Biochemist: Which surface of the target does this antibody cover?

Structural biologist: The target is a bacterial DNA-binding transcriptional regulator with an XRE-family helix-turn-helix domain. The Fv covers its first helix, the following loop, part of the next helix and a patch near the C-terminus.

Biochemist: Here are the sequences, numbered sequentially along each chain.

Target: MAEVFGKRVREVRHERGWTQEQLAFEAGVKRAYLSEVENGQRNVSLDVVEKLAKALGVGPEALVAE

Starting Fv: VH: EVQLVESGGGLVQPGGSLRLSCAASGFTYSDRSTHWVRQAPGKGLEWVASIMKIVRKTYYADSVKGRFTISADTSKNTAYLQMNSLRAEDTAVYYCARYKIGEDDEPIGLGYWGQGTLVTVSS VL: DIQMTQSPSSLSASVGDRVTITCRASQSIGSNLAWYQQKPGKAPKLLIYSASNLYSGVPSRFSGSRSGTDFTLTISSLQPEDFATYYCQQNYSPPLTFGQGTKVEIK

In silico complex, binder last:
């Protein structure tokens, strides 16, 4: 789950053309934390999922595996 | 080698339709956003439309909204721009472009561009 | 919509001159700005991404900077091959607007 979520966040960020630093800034998280999330090293709370989705301009469902 | 190739341009009368294609080859995966940018003769660059395939979203410039439809066929690694109700002001060279992702896994802006295809709308 | 106001619209300079081109965003876009070079009859080429990062293969005489919503492309020592039109583009949010362009002519 963490690896699938992390990969999806990275893919959506790439599709938007944003650096990791830019997404971290917009989501209000530290870049190091975002790096761990994208590499599948963190399970994230719903709050963090919503912060990332809002920053990326998508619904939370776009970031979770179905 | 990575390439983007536009096709489908030509001469069309006002009110007519054309479909442009942007065929991508040499990419390591097919699920990338594609962006259409046009340039009228002697004018600057104008962003037209984008498709973000992973999140299944499409975006359009106000000047084309309701008349143009961007789509993609992942199996063919090709994006399309369906242009309906064409007007003289749609006359331009149409480019497709994609983001390049660097070795550090960071986006490098629109690093890939096609050669462009000319659309001329006149009676 | 985010407006990108680019200036000047054109300029003439001599080989060796320092050239400065600016873009101003109508709202905050962070560092989500790229600079492109376009020569007549050709597709644009990426020069600078993320406001200040030099794209691979671009000469080091090109640089980009940001101060708030003001972005600058600088050519430190203009060369004959730098005759072109330059565009900024924001990639913060659609519509992904371009500046109006700056035509650089070599004397």
């Amino acid at each position: 789950m963490a690896e699938v979520f992390g990969k999806r966040v990275r893919e959506v960020r790439h599709e938007r053309g944003w650096t990791q630093e830019q997404l971290a800034f917009e989501a209000g998280v530290k870049r190091a934390y975002l790096s761990e999330v994208e590499n599948g090293q963190r399970n994230v709370s719903l709050d963090v999922v919503e912060k990332l989705a809002k920053a990326l301009g998508v619904g939370p469902e776009a970031l979770v595996a179905e | 080698e990575v390439q983007l190739v536009e096709s489908g341009g030509g001469l069309v009368q006002p009110g007519g339709s054309l479909r442009l294609s942007c065929a991508a080859s040499g990419f390591t995966y097919s699920d990338r956003s594609t962006h259409w940018v046009r340039q009228a003769p002697g004018k600057g660059l104008e962003w037209v439309a984008s498709i973000m395939k992973i999140v299944r979203k499409t975006y359009y410039a106000d000047s084309v909204k309701g008349r143009f439809t961007i789509s993609a066929d992942t199996s063919k690694n090709t994006a399309y721009l369906q242009m309906n109700s064409l007007r003289a002001e749609d006359t331009a060279v149409y480019y497709c472009a994609r983001y390049k992702i660097g070795e550090d896994d960071e986006p490098i802006g629109l690093g890939y561009w096609g050669q462009g295809t000319l659309v001329t709308v006149s009676s | 919509d985010i407006q990108m106001t680019q200036s000047p619209s054109s300029l003439s300079a001599s080989v060796g001159d320092r050239v400065t081109i600016t873009c101003r965003a109508s709202q905050s876009i962070g560092s989500n700005l790229a600079w492109y070079q376009q020569k007549p009859g050709k597709a644009p080429k990426l020069l600078i991404y993320s406001a200040s990062n030099l794209y691979s293969g671009v000469p080091s005489r090109f640089s980009g900077s940001r101060s708030g919503t003001d972005f600058t492309l600088t050519i430190s020592s203009l060369q004959p091959e730098d005759f072109a039109t330059y565009y900024c583009q924001q990639n913060y949010s659609p519509p992904l607007t371009f500046g109006q362009g700056t035509k650089v002519e070599i004397k």

Structural biologist: Every structure and binding outcome here is predicted rather than measured.

Biochemist: Does VH serine 33 to isoleucine enhance affinity over the starting design?

Structural biologist: No, predicted affinity is greatly diminished. Ser33, in CDR-H1, hydrogen-bonds to the backbone of target Glu15. Isoleucine still touches Glu15 but cannot make that bond, so the site probably suits a small hydroxyl side chain. The starting design remains the current lead.

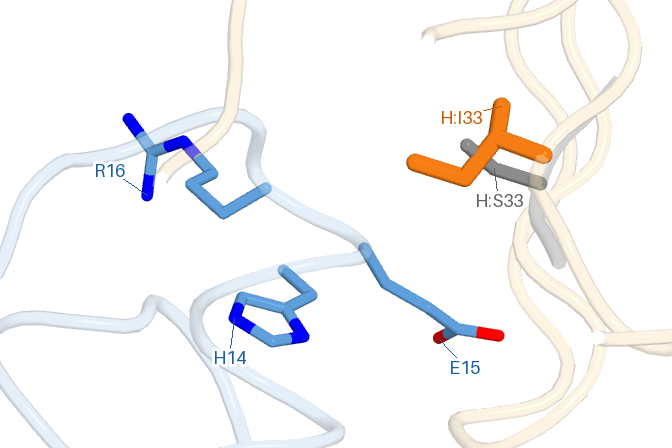
VH serine 33 to isoleucine, with the old side chain gray, the new one orange, and target His14, Glu15 and Arg16 blue. Here and below, any dashes link polar atoms that lie close in one sampled model; some don't hold up in repeat predictions, and the text doesn't count them.

Biochemist: Is binding impaired by VH tyrosine 29 to serine?

Structural biologist: No, predicted binding is preserved. Neither residue makes steady target contact from this CDR-H1 position. Only improvements are carried forward, so tyrosine stays.

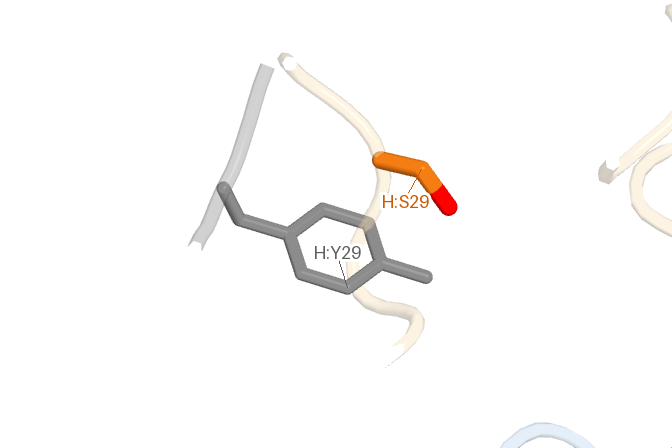
VH tyrosine 29 to serine, with the old binder overlaid on the new pose and no target residue close enough to draw.

Biochemist: I need a binder at least as good as the current lead. Does combining VH lysine 57 to phenylalanine, VH glutamate 106 to methionine and VL tyrosine 92 to lysine clear that bar?

Structural biologist: No, it is predicted to fall far short, and cannot be placed reliably on the target. Previously, Lys57 touched target Val58, Glu106 paired with target Arg13, and Tyr92 engaged target Trp18 and Glu26. Any of these losses could contribute.

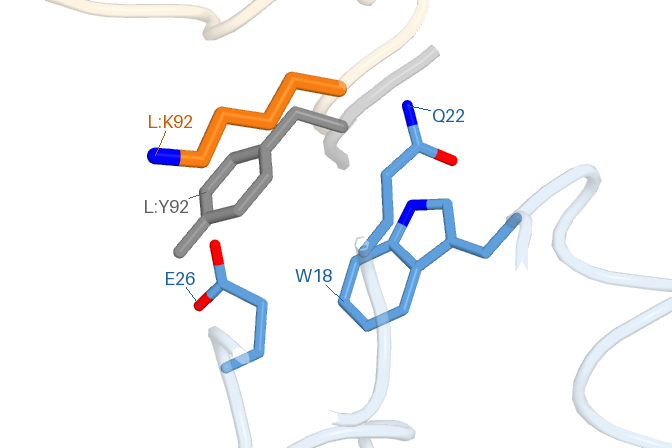
VL tyrosine 92 to lysine, with target Trp18, Gln22 and Glu26.

Biochemist: Do VH aspartate 31 to serine, VH glutamate 106 to aspartate and VL isoleucine 29 to valine together impair binding?

Structural biologist: No, they improve predicted binding, and this mutant becomes the current lead. Asp31 only grazed target Glu15, whereas Ser31 rests against target His14. In CDR-H3, the shorter Asp106 keeps the salt bridge to target Arg13 and the hydrogen bond to the target's Gln20 backbone. Val29 makes no steady contact. No single mutation can take the credit.

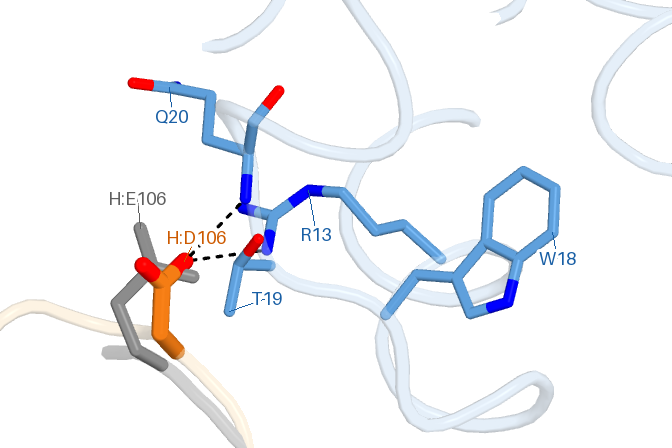
VH glutamate 106 to aspartate, with target Arg13, Trp18, Thr19 and Gln20.

Biochemist: Does VH isoleucine 54 to leucine enhance affinity over this lead?

Structural biologist: No, predicted affinity is comparable, so isoleucine stays. Both isomers lie against target Arg8 and Glu11 from CDR-H2 and bond to target Glu15 through their backbone, which may explain the tolerance.

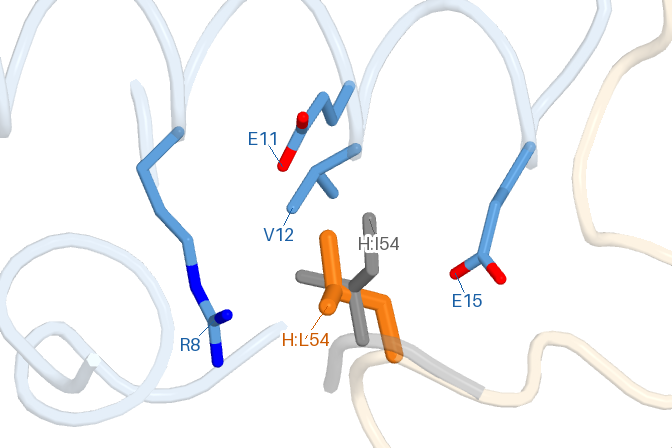
VH isoleucine 54 to leucine, with target Arg8, Glu11, Val12 and Glu15.

Biochemist: Is binding impaired by VH tyrosine 99 to serine, VL asparagine 91 to glycine and VL tyrosine 92 to alanine?

Structural biologist: Yes, severely, in the prediction. All three face the target's loop. Position 99 loses its contact with Gly17, position 91 its hydrogen bond to that glycine's backbone, and position 92 its side-chain contacts with target Trp18 and Glu26. The small replacements probably leave this surface poorly covered.

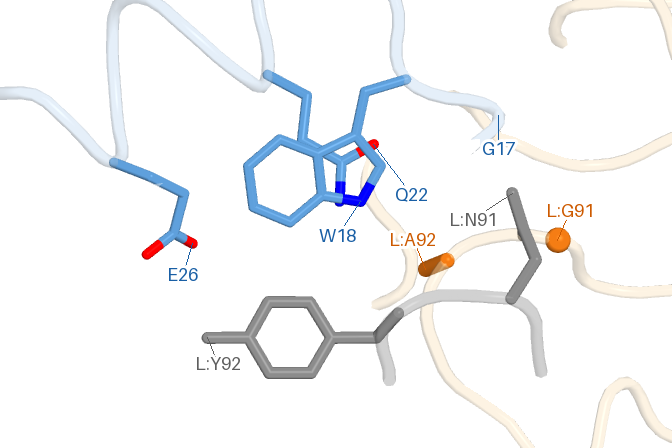
VL tyrosine 92 to alanine and asparagine 91 to glycine, with target Gly17, Trp18, Gln22 and Glu26.

Biochemist: Does a mutant with VH tyrosine 99 to asparagine, VH aspartate 106 to glutamate and VL tyrosine 92 to leucine at least match the current lead?

Structural biologist: No, its predicted binding falls short. Asn99 trades contact with target Gly17 for a bond to the target's His14 backbone, and Glu106 keeps the aspartate's contacts. Leu92 still meets target Trp18 but has no hydroxyl for target Glu26, plausibly part of the cost.

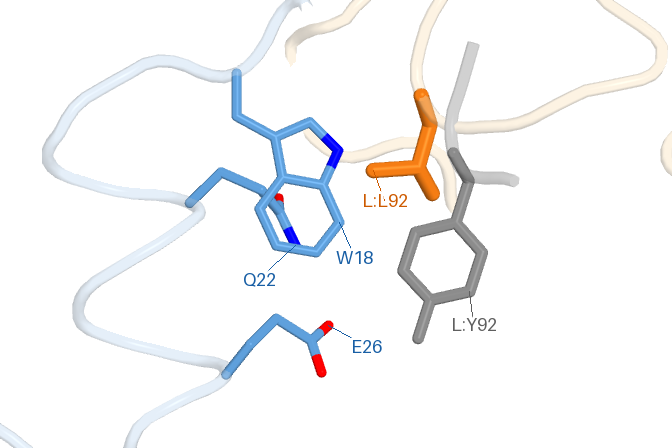
VL tyrosine 92 to leucine, with target Trp18, Gln22 and Glu26.

Biochemist: Do methionine 52 to isoleucine, aspartate 105 to glutamate and aspartate 106 to glutamate, all in VH, impair binding?

Structural biologist: Yes, modelled binding is impaired. Met52 spans target Glu15 and Arg16, while the branched isoleucine reaches only Glu15. Glu106 retains its contacts, but Glu105 loses the salt bridge to target Arg10. Conserving a charge evidently need not conserve its pairing.

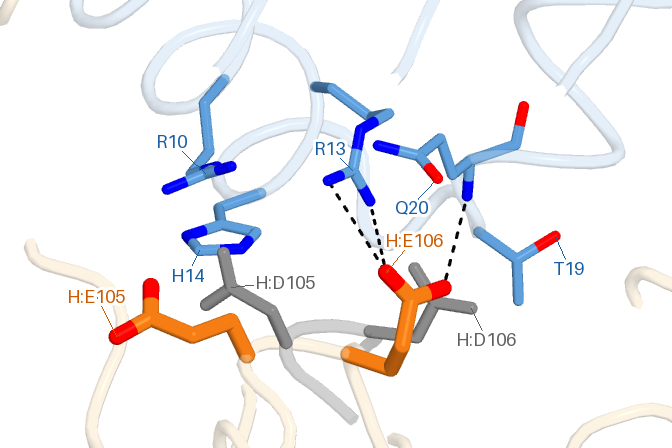
VH aspartate 105 to glutamate and aspartate 106 to glutamate, with target Arg10, Arg13, His14, Thr19 and Gln20.

Biochemist: Does VL asparagine 32 to arginine weaken the interaction?

Structural biologist: No, the computed interaction is essentially unaffected. Asn32, in CDR-L1, hydrogen-bonds to target Gln22. Arginine bonds to that residue's backbone, reaches target Trp18 and forms a salt bridge with target Glu26. The cost of ordering and desolvating it may cancel those gains. Asparagine stays.

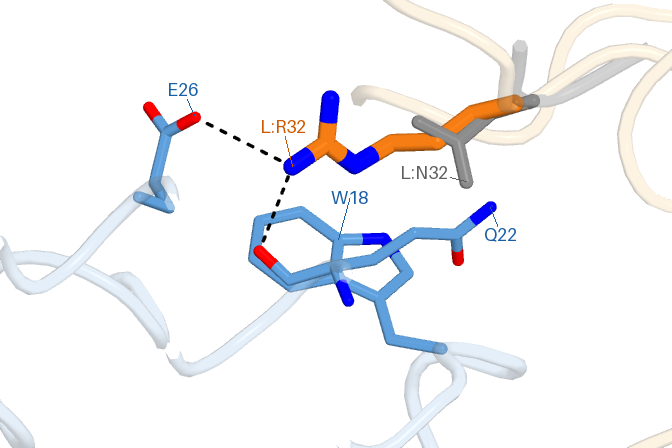
VL asparagine 32 to arginine, with target Trp18, Gln22 and Glu26.

Biochemist: Does VL asparagine 91 to histidine enhance affinity?

Structural biologist: Yes, predicted affinity is enhanced, and His91 joins the current lead. This CDR-L3 position keeps its hydrogen bond to the backbone of target Gly17, while the VH Ser33 backbone gains one to target Glu15. The ring may fit the loop better, but the local contacts don't explain the gain.

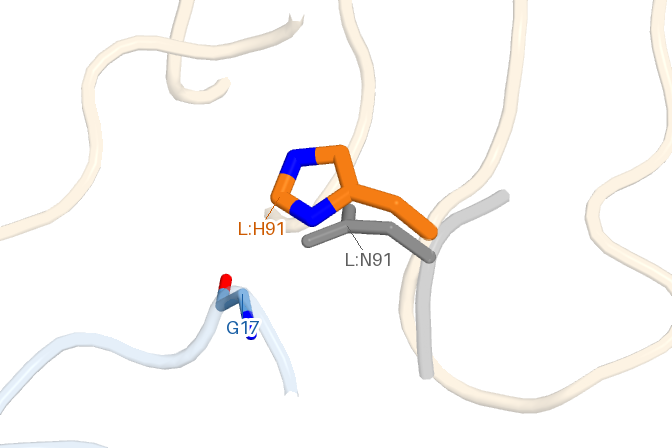
VL asparagine 91 to histidine, with target Gly17.

Biochemist: Is binding impaired by VL proline 94 to phenylalanine?

Structural biologist: Not at all; predicted binding is enhanced. Proline hardly reaches target Arg16, whereas phenylalanine lies against it. An aromatic face suits arginine's long chain and flat, charged tip, which probably accounts for the gain. Phe94 enters the current lead.

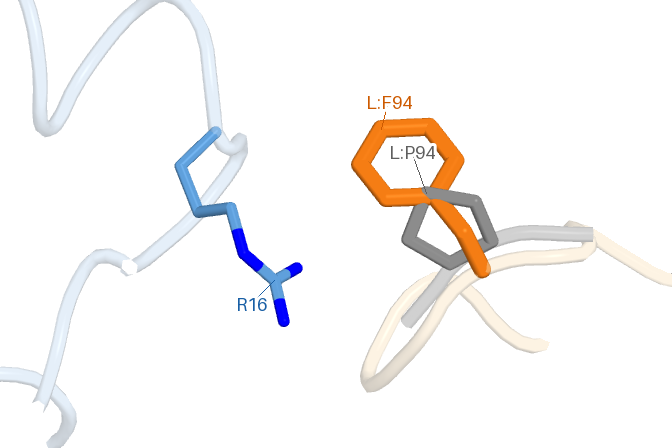
VL proline 94 to phenylalanine, with target Arg16.

Biochemist: With methionine 52 to glutamine, lysine 57 to glutamine and tyrosine 59 to asparagine, all in VH, is the mutant at least as good as this lead?

Structural biologist: No, it is predicted to fall short. Gln57 gains a bond to the backbone of target Gly57, which Lys57 and Tyr59 only brushed, and Asn59 has no steady contact. Both VH position 52 and VL Phe94 lose target Arg16, and uncovering that arginine may outweigh the new bond.

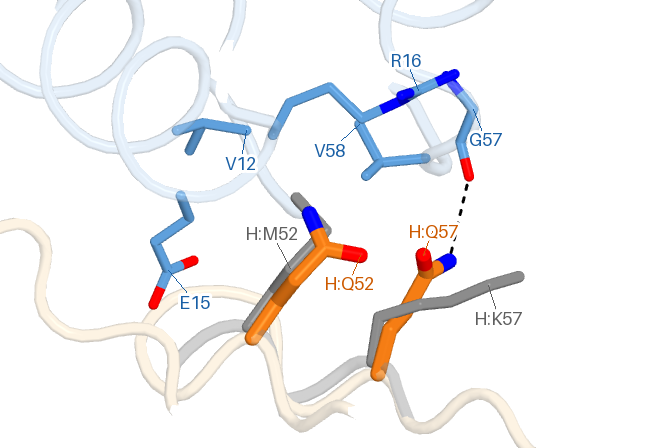
VH methionine 52 to glutamine and lysine 57 to glutamine, with target Val12, Glu15, Arg16, Gly57 and Val58.

Biochemist: Does VH valine 55 to tyrosine impair binding?

Structural biologist: Yes, predicted binding is badly impaired. Both residues meet the target's hydrophobic patch of Val12, Val58 and Ala62. With tyrosine, however, VH Ser31 loses target His14, and VH Met52 and VL Phe94 lose target Arg16. The bulky ring seems to shift the binder off its other contacts.

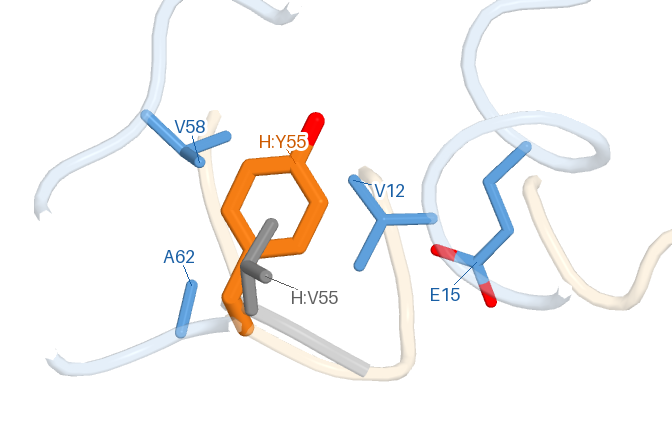
VH valine 55 to tyrosine, with target Val12, Glu15, Val58 and Ala62.

Biochemist: Do VH serine 33 to alanine, VH proline 107 to histidine and VL asparagine 32 to aspartate weaken the interaction?

Structural biologist: Yes, the modelled interaction weakens sharply. Pro107 nestles against target His14, Gly17 and Trp18, while histidine finds no steady partner. Ala33 loses the hydrogen bond to target Glu15, and Asp32 the one to target Gln22. Their separate costs are unknown.

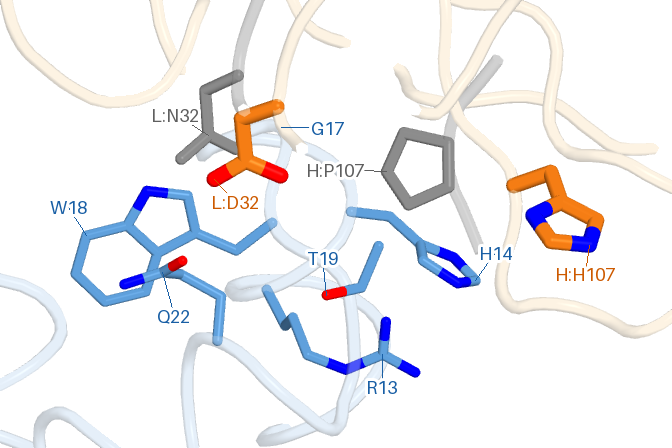
VL asparagine 32 to aspartate and VH proline 107 to histidine, with target Arg13, His14, Gly17, Trp18, Thr19 and Gln22.

Biochemist: Does combining VH serine 33 to asparagine, VH aspartate 106 to threonine and VL histidine 91 to serine enhance affinity?

Structural biologist: No, expected affinity is much diminished. The hydrogen bonds these positions made to the target backbone, at Glu15, Gln20 and Gly17 respectively, all disappear. VH Asp105 takes over the salt bridge to target Arg13, apparently without making up the loss.

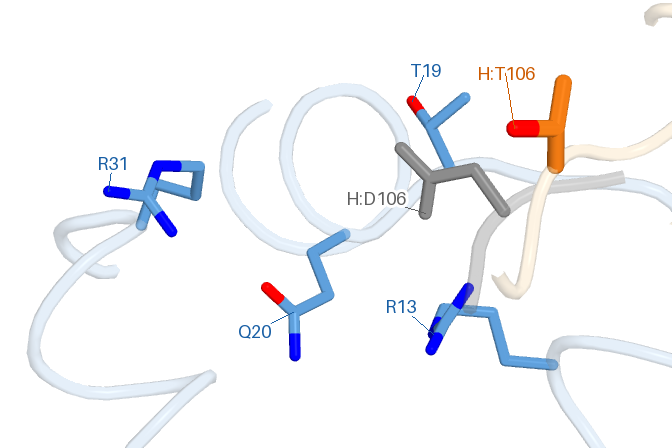
VH aspartate 106 to threonine, with target Arg13, Thr19, Gln20 and Arg31.

Biochemist: Is binding impaired by VH aspartate 106 to glycine alone?

Structural biologist: Yes, it is predicted to be impaired. Glycine gives up the salt bridge to target Arg13 and the contacts with target Thr19 and Gln20. A carboxylate probably suits this spot because it can engage both the arginine and the backbone at the start of a helix.

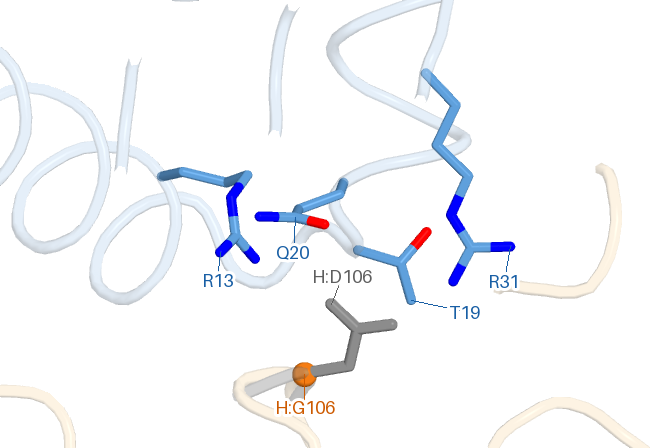
VH aspartate 106 to glycine, with target Arg13, Thr19, Gln20 and Arg31.

Biochemist: Does the VH isoleucine 101 to methionine mutant clear the bar set by the current lead?

Structural biologist: No, computed binding falls short. Both residues touch target His14 from CDR-H3, though VH Asp105 loses a backbone hydrogen bond to target Arg13. The stiffer isoleucine may brace the loop better.

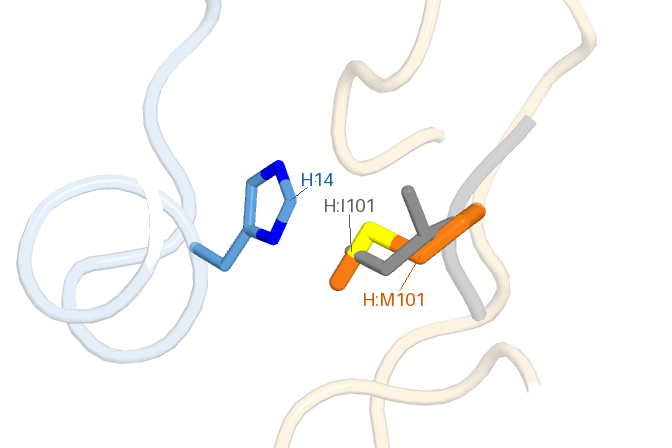
VH isoleucine 101 to methionine, with target His14.

Biochemist: Does VL serine 93 to glycine impair binding?

Structural biologist: No, predicted binding is left intact. Either residue only skims target Arg16, so the side chain probably contributes little. Serine stays.

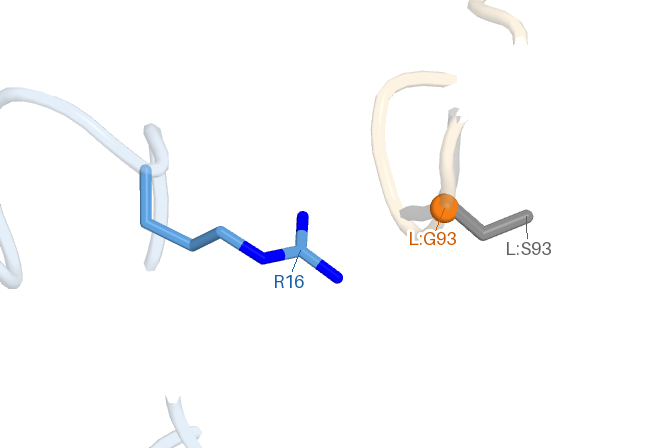
VL serine 93 to glycine, with target Arg16.

Biochemist: Which design is best overall?

Structural biologist: The one carrying VH Ser31 and Asp106 with VL Val29, His91 and Phe94. It is predicted to bind far better than the start, with a confidently modelled interface.

Final Fv: VH: EVQLVESGGGLVQPGGSLRLSCAASGFTYSSRSTHWVRQAPGKGLEWVASIMKIVRKTYYADSVKGRFTISADTSKNTAYLQMNSLRAEDTAVYYCARYKIGEDDDPIGLGYWGQGTLVTVSS VL: DIQMTQSPSSLSASVGDRVTITCRASQSVGSNLAWYQQKPGKAPKLLIYSASNLYSGVPSRFSGSRSGTDFTLTISSLQPEDFATYYCQQHYSFPLTFGQGTKVEIK

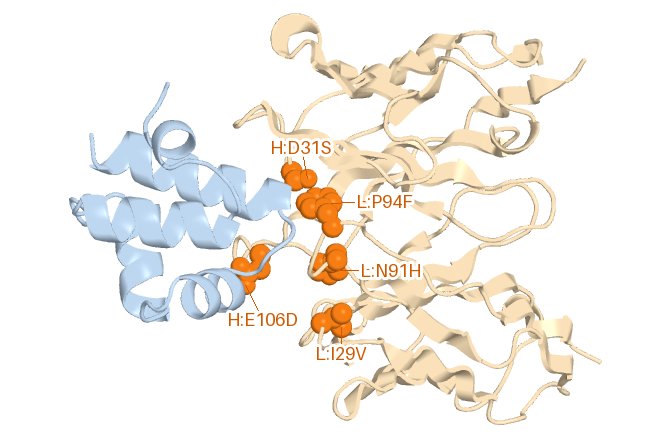
The final complex, with the target pale blue, the binder pale orange and side chains that differ from the start as orange spheres.

Biochemist: So what does this target want from a binder?

Structural biologist: The predictions favor side chains that hydrogen-bond to its exposed backbone: a small hydroxyl at VH 33 for Glu15, histidine at VL 91 for Gly17, and an acid at VH 106 for Gln20, which also pairs with target Arg13. They favor aromatics in CDR-L3, with Tyr92 on target Trp18 and Glu26, and Phe94 joining VH Met52 on target Arg16. Compact nonpolar residues complete the fit: VH Val55 on the hydrophobic patch, VH Ile101 on target His14 and probably VH Pro107 on the target's loop.

They argue against bulk at VH 33 or 55, methionine at VH 101 and removing the acid at VH 106. Replacing VL Tyr92 or VH Met52, Tyr99, Asp105 or Pro107 also looks risky, though that evidence comes only from combined mutations. An extra salt bridge from VL 32 brings no predicted gain.